The target is a bacterial plasmid stabilization protein.

Target sequence: MTYDIRLREEAENDLTEASLWYQQQQSGLGHEFLDEVLSLLQSIQDRPLSYPIIYRETRRALTSRFPFCVFYQIQSGSIIIFAVMHASRAPHSWRDRT

Starting antibody Fv, with heavy (H:) and light (L:) chains each numbered sequentially: VH: QVQLVQSGAEVKKPGASVKVSCKASGYTFKFYFYHWVRQAPGQGLEWMGYIFDLFKLTKYNEKFKGKATMTSDTSASTAYMELSSLRSDDTAVYYCARSLYQSGKYLTYWGQGTTVTVSS VL: DIVMTQSPSTLSASVGDRVTITCKASQSIKNMLAWYQQKPGKAPKLLISDAKNLQSGVPSRFSGSGSGTEFTLTISSLQPDDFATYFCQQFNPNLLTFGQGTKLEIK

The predicted pose of the binder on its target:
């Protein structure tokens, strides 16, 4: 079964902000960060139930090279990505978006 | 499903210009590279350059500097390529294609192509 | 600039044949090579990335090999659907370059 994957506006902004920050740290690093997150989104689309539920219906997937979490829910045949945050962020930062 | 839908065929006279569009489906348009590749009749594929929307970065094959201008419209999820000062040898099919940044920039998704014909 | 040279330019073969198409780079490109299939009137389709990595949905009769300067695309048992033109493509940070193409004709 193939789910549609959608980024909520807040998650798209999360990606934009983090990518710009990494690019400022080193030329090309923003692109590398984006590539890793986008590849993880593909993995989520391929296997949406393979990542653990960590709060109510929210699942979390981790990037490997970068210390980021992707938070998502599965809703009626769609995967909704609602947050992409640094692993050190407090839980309320993404819970308020649920 | 990723789809790249290009604008329709164009017939132009020498000296005119043309702007080809490439509309991407999905909410992630700004996070990918959009390449332009031309194929003259009976010929192979020739890479022209790319644009990366989020950073508005362009890279041109030197052969096409001054001939091609690549732009994008984030809100429309559309990449554009404008060809100026058209000559008959600009007659070709022009493809847009999408890639990631990583080394090996492989063109995973392609538009259907736009035929540009330049004739007097 | 890296020149990609394909051989043969045209290849005629029968259904069931094993065919091999070669791509040679003018200097080492490590494993940074892709293979594309293009049918008449259609956009190219990516078959193989990183010299050997078969793309999703591509039949297992397609395989790639090589590294450095010499690469091959092999079709182990040619099918009627494989009639097409094949292109190799190398990547470097500044330029993407395609080979001239190999037209595979089925007898």

All structures and changes in binding described here are predictions, not measurements.

## Step 1: H:F52Y

In the starting design, our first parent, H:Phe52 rests against target His31 and Leu34. H:F52Y is worth a look, because it is predicted to impair binding. The variant cannot be placed reliably on the target, but the added hydroxyl may be hard to accommodate there.

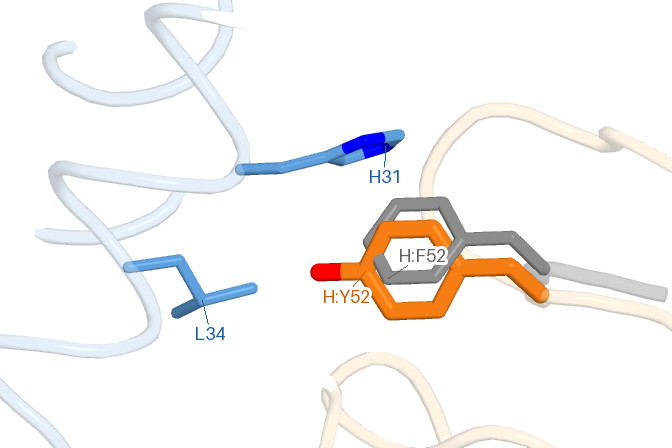
H:F52Y beside target His31 and Leu34, with the old side chain gray, the new one orange and target residues blue. These views use one predicted model apiece and draw its polar contacts as dashes; a bond that most other predictions lack is treated as absent in the text.

## Step 2: H:F52L + H:Y101D

H:Phe52 now changes together with H:Tyr101, which touches target His31 and Glu32 and makes a backbone hydrogen bond to Asp35. For this binder, the pair is expected to hinder binding. No dependable pose emerges. Losing two rings and bringing a carboxylate near acidic residues could both contribute.

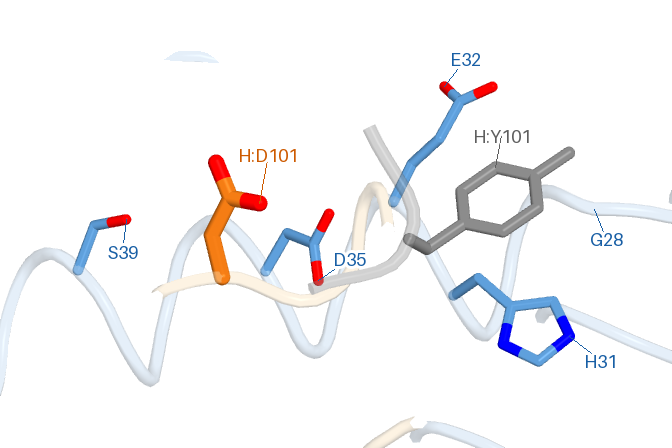
H:Y101D laid onto the parent's pose, near target His31, Glu32 and Asp35.

## Step 3: H:F55L

H:Phe55 covers target Ser19, Leu20, Gln23 and His31. Following H:F55L, the modelled complex is less stable. Its geometry is uncertain, but leucine, although hydrophobic, probably cannot span this patch as a flat ring does.

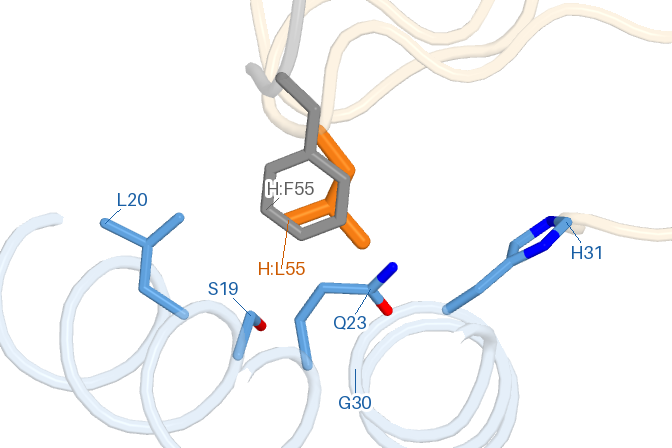
H:F55L with target Ser19, Leu20, Gln23 and His31.

## Step 4: H:F31E

H:Phe31 lies against target Glu12, Leu15, Leu34 and Leu38. Due to H:F31E, the predicted interaction is severely undermined. The new contacts cannot be assigned with confidence. A likely cause is the loss of a large ring among the leucines, compounded by a negative charge near target Glu12.

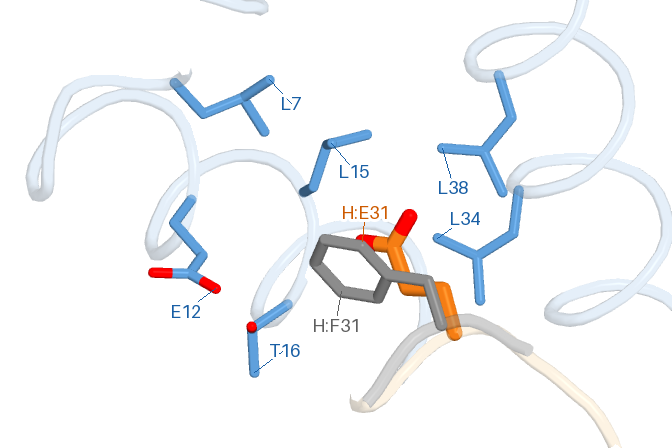
H:F31E laid onto the parent's pose, among target Glu12, Leu15, Leu34 and Leu38.

## Step 5: H:L57E

H:Leu57, in CDR-H2, only grazes target His31. With H:L57E, binding is expected to increase greatly relative to the parent. The glutamate hydrogen-bonds to target Gln23 and His31, and elsewhere H:Thr28 gains packing and a hydrogen bond with target Glu12. A carboxylate appears to suit these polar neighbours, accepting hydrogen bonds that a leucine side chain cannot. This variant becomes the parent.

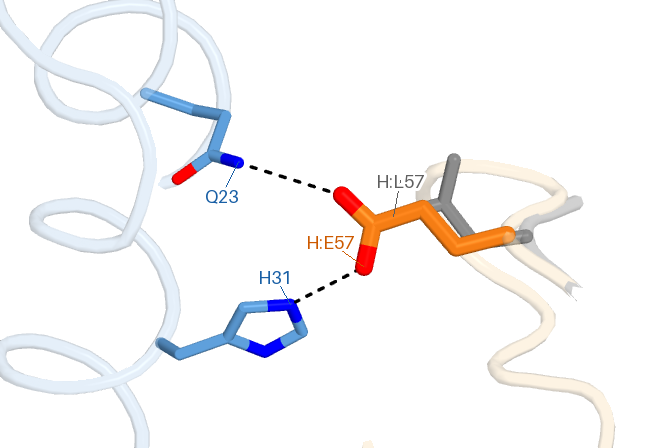
H:L57E with target Gln23 and His31.

## Step 6: H:F31D + H:F33L

In the new parent, H:Phe31 touches target Leu15 and Leu34, and H:Phe33 touches target His31. If the binder takes on both mutations, its engagement is predicted to be greatly impaired. Neither new residue holds a steady contact, and the pose shifts. H:Tyr27 and H:Phe29 reach the target, but the hydrogen bonds from H:Thr28 and H:Lys30 disappear. The rings probably help seat CDR-H1, though their separate shares are unknown.

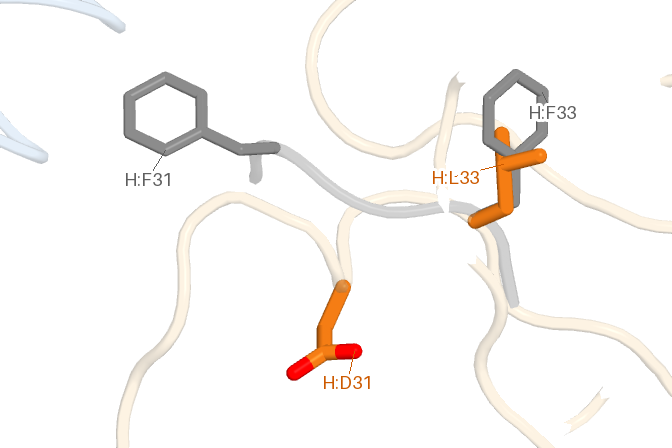
H:F31D + H:F33L, with the parent laid onto the new pose.

## Step 7: H:S103K + L:N94F

Neither H:Ser103 in CDR-H3 nor L:Asn94 in CDR-L3 contacts the target consistently. The pair is instructive because it does not move predicted binding. The lysine merely brushes target Asp35, and the phenylalanine finds no partner. Opposite charges presumably add little when they meet so loosely, and the parent is kept.

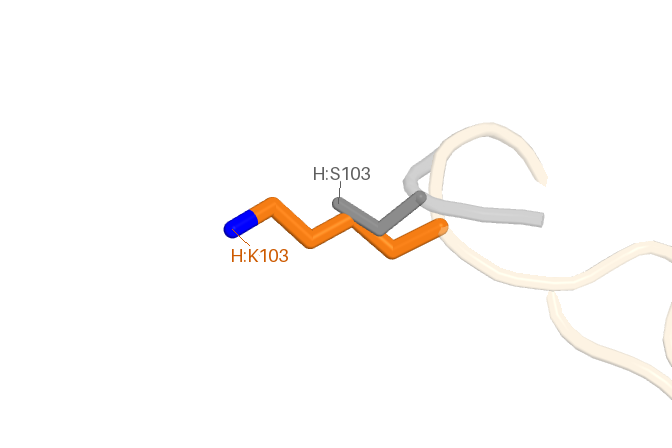
H:S103K, with no target residue close enough to draw.

## Step 8: H:L107F + L:M32N

H:Leu107 in CDR-H3 and L:Met32 in CDR-L1 also lack steady target contacts. For this binder, the two mutations are predicted to help binding. Neither new residue engages the target, although H:Tyr101 gains packing against target Glu32. An indirect adjustment of CDR-H3 is possible, but the contacts do not establish the cause or single out either mutation. Both are carried into the new parent.

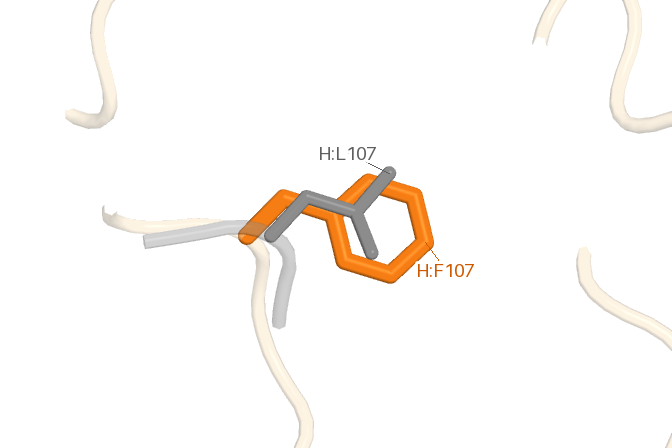
H:L107F, with no target residue close enough to draw.

## Step 9: H:F52L + L:L95P

H:Phe52 sits against target His31 and Leu34, whereas L:Leu95 in CDR-L3 has no lasting contact. Following these mutations, the computed complex is less stable. H:Leu52 loses target Leu34 and scarcely reaches His31, while H:Tyr101 loses target His31 and Glu32. The smaller side chain may underfill the site, although the proline could also contribute.

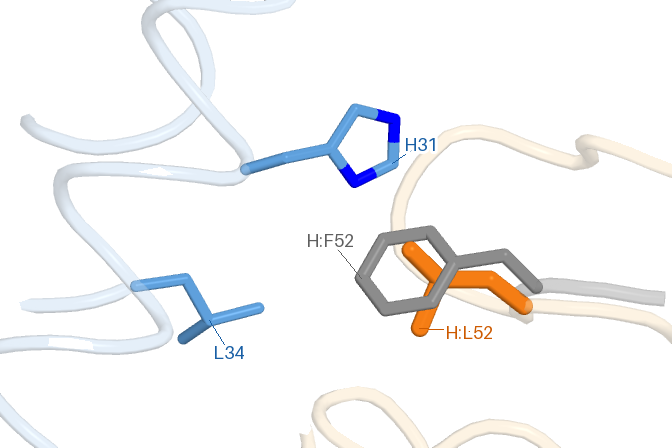
H:F52L with target His31 and Leu34.

## Step 10: H:L100V

H:Leu100, in CDR-H3, leans on target Leu38. Under H:L100V, the predicted interaction is essentially undisturbed. Valine only skims target Asp35 and Leu38, and H:Gln102 loses its backbone hydrogen bond to Asp35. H:Phe31 gains contact with target Leu38, which may compensate. The parent stays.

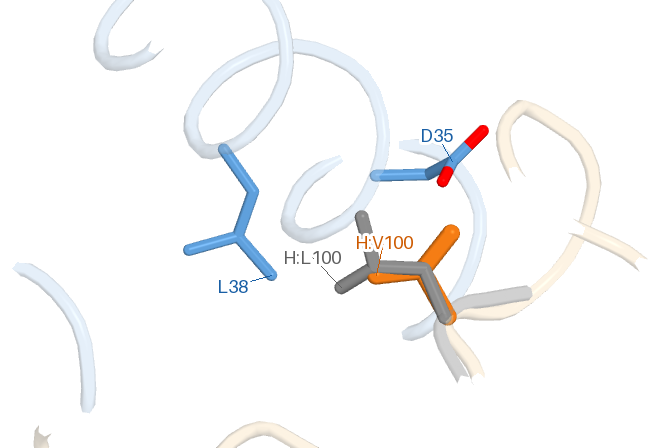
H:L100V with target Asp35 and Leu38.

## Step 11: H:F55G

In this parent, H:Phe55 spans target Ser19, Leu20, Gln23, Gly30 and His31. With H:F55G, binding is expected to decrease sharply. Glycine keeps none of these contacts, and new packing by H:Tyr27 does not make up the loss. Removing the ring probably leaves the patch uncovered and may also loosen CDR-H2.

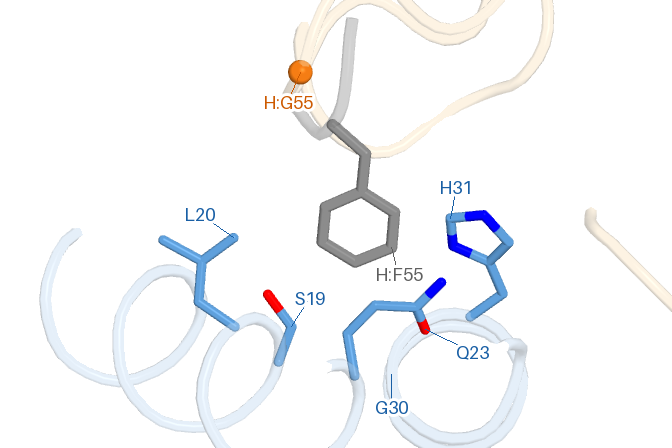
H:F55G with target Ser19, Leu20, Gln23, Gly30 and His31.

## Step 12: H:T28S + H:F52L

H:Thr28 touches and hydrogen-bonds to target Glu12, while H:Phe52 meets target His31 and Leu34. If the binder takes on this pair, its modelled engagement is impaired. Serine preserves both interactions with Glu12, but leucine again loses Leu34, and H:Tyr101 loses its packing. This points toward H:F52L as the cause without isolating it.

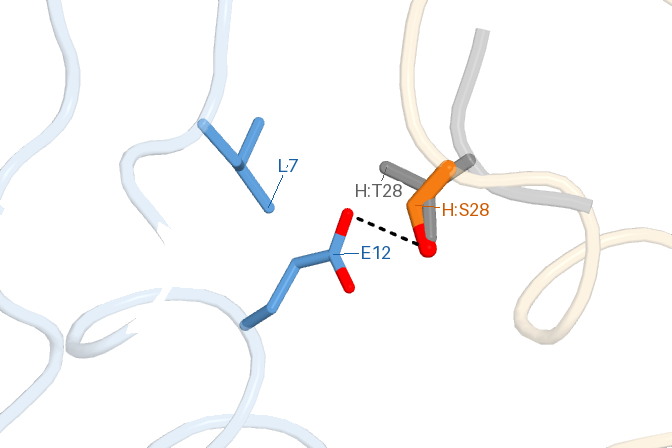
H:T28S with target Leu7 and Glu12.

## Step 13: H:Q102R

H:Gln102 makes a backbone hydrogen bond to target Asp35. H:Q102R deserves attention because it leaves predicted binding about level. Arginine keeps that bond and adds a salt bridge to target Glu32, while H:Lys30 forms another with target Glu12. The cost of stripping water from these charges may cancel their attraction. The mutation is not retained.

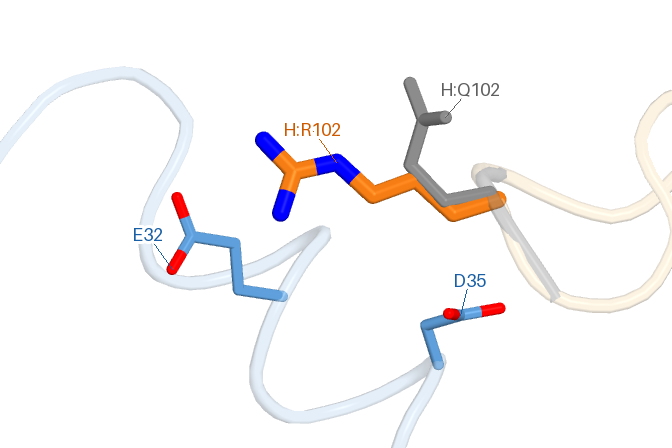
H:Q102R with target Glu32 and Asp35.

## Step 14: H:K105P

H:Lys105, in CDR-H3, has no regular partner on the target. For this binder, H:K105P is computed to be binding-neutral. Proline finds no partner either, and the loop apparently tolerates its rigidity. The parent is unchanged.

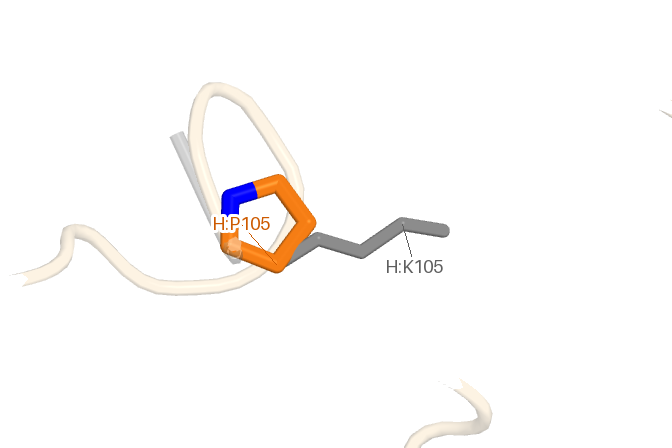
H:K105P, with no target residue close enough to draw.

## Step 15: H:F55S

This mutation puts serine in place of the ring lying over target Ser19, Leu20, Gln23, Gly30 and His31. Following H:F55S, the complex is predicted to be less stable. Serine makes no persistent contact, and several polar interactions rearrange elsewhere. Like leucine and glycine, it probably lacks the broad surface this patch requires.

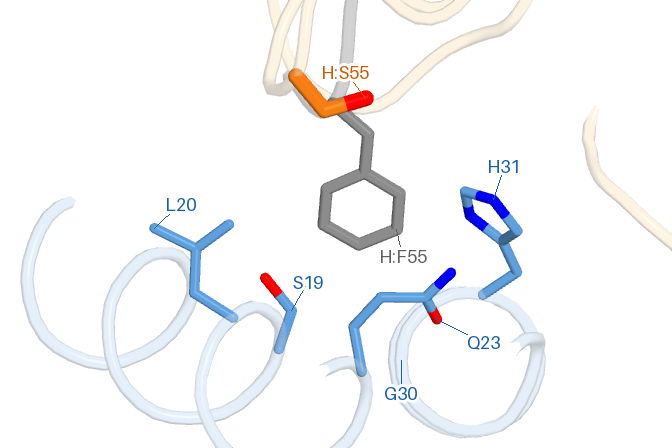
H:F55S with target Ser19, Leu20, Gln23, Gly30 and His31.

## Step 16: H:F31L

H:Phe31 nestles against target Leu15 and Leu34. Due to H:F31L, the computed interaction is severely undermined. Leucine still touches both, but H:Lys30 loses its hydrogen bond to target Thr16, and H:Tyr101 loses target Glu32 and Asp35. Hydrophobicity alone seems insufficient: the ring's size and shape may position the surrounding loops.

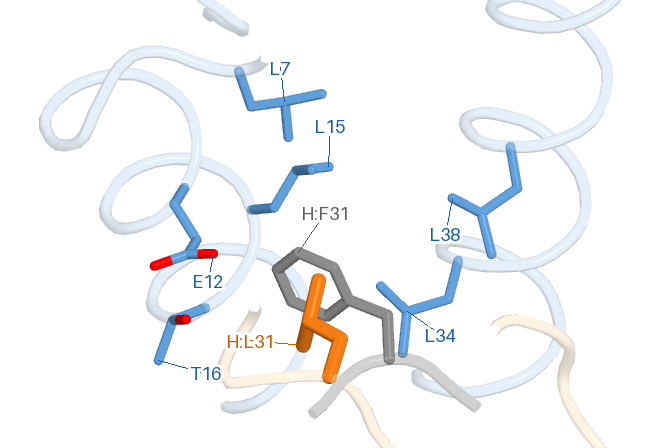
H:F31L with target Leu15, Thr16, Leu34 and Leu38.

## The resulting design

The best design is the parent formed in step 8, carrying H:L57E + H:L107F + L:M32N. It is predicted to bind far better than the starting design.

Final sequence: VH: QVQLVQSGAEVKKPGASVKVSCKASGYTFKFYFYHWVRQAPGQGLEWMGYIFDLFKETKYNEKFKGKATMTSDTSASTAYMELSSLRSDDTAVYYCARSLYQSGKYFTYWGQGTTVTVSS VL: DIVMTQSPSTLSASVGDRVTITCKASQSIKNNLAWYQQKPGKAPKLLISDAKNLQSGVPSRFSGSGSGTEFTLTISSLQPDDFATYFCQQFNPNLLTFGQGTKLEIK

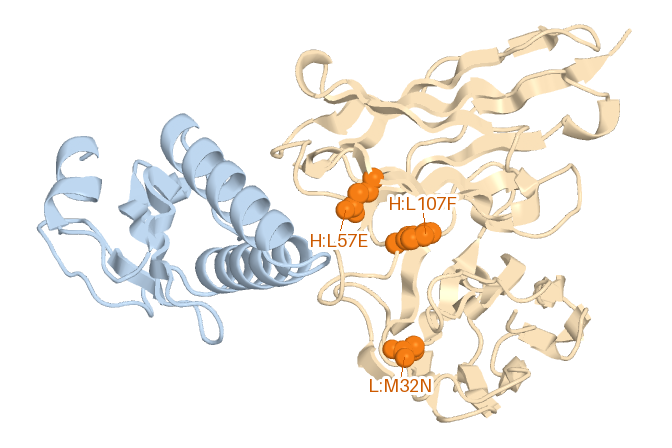
The final complex, with the target pale blue, the binder pale orange and the side chains that differ from the start as orange spheres.

The predictions favor a binder that lays heavy-chain aromatic rings across the target's helices. Phenylalanine is preferred at H:31 against target Leu15 and Leu34, at H:52 against target His31 and Leu34, and at H:55 over the patch around target Leu20 and Gln23. H:Phe33 and H:Tyr101 also meet target His31 and seem worth keeping, although neither is tested alone.

Around these rings, the models favor well-placed hydrogen bonds, above all from glutamate at H:57 to target Gln23 and His31. Others link H:Thr28 to target Glu12, H:Lys30 to target Thr16, and H:Gln102 and H:Ser103 to target Asp35. H:Phe107 and L:Asn32 are favored as a pair, for reasons that remain unclear.

The changes to avoid are smaller or acidic replacements for the central rings, including the seemingly conservative leucine, and an added hydroxyl at H:52. The positive charges tried near target Glu32 and Asp35 bring no predicted gain.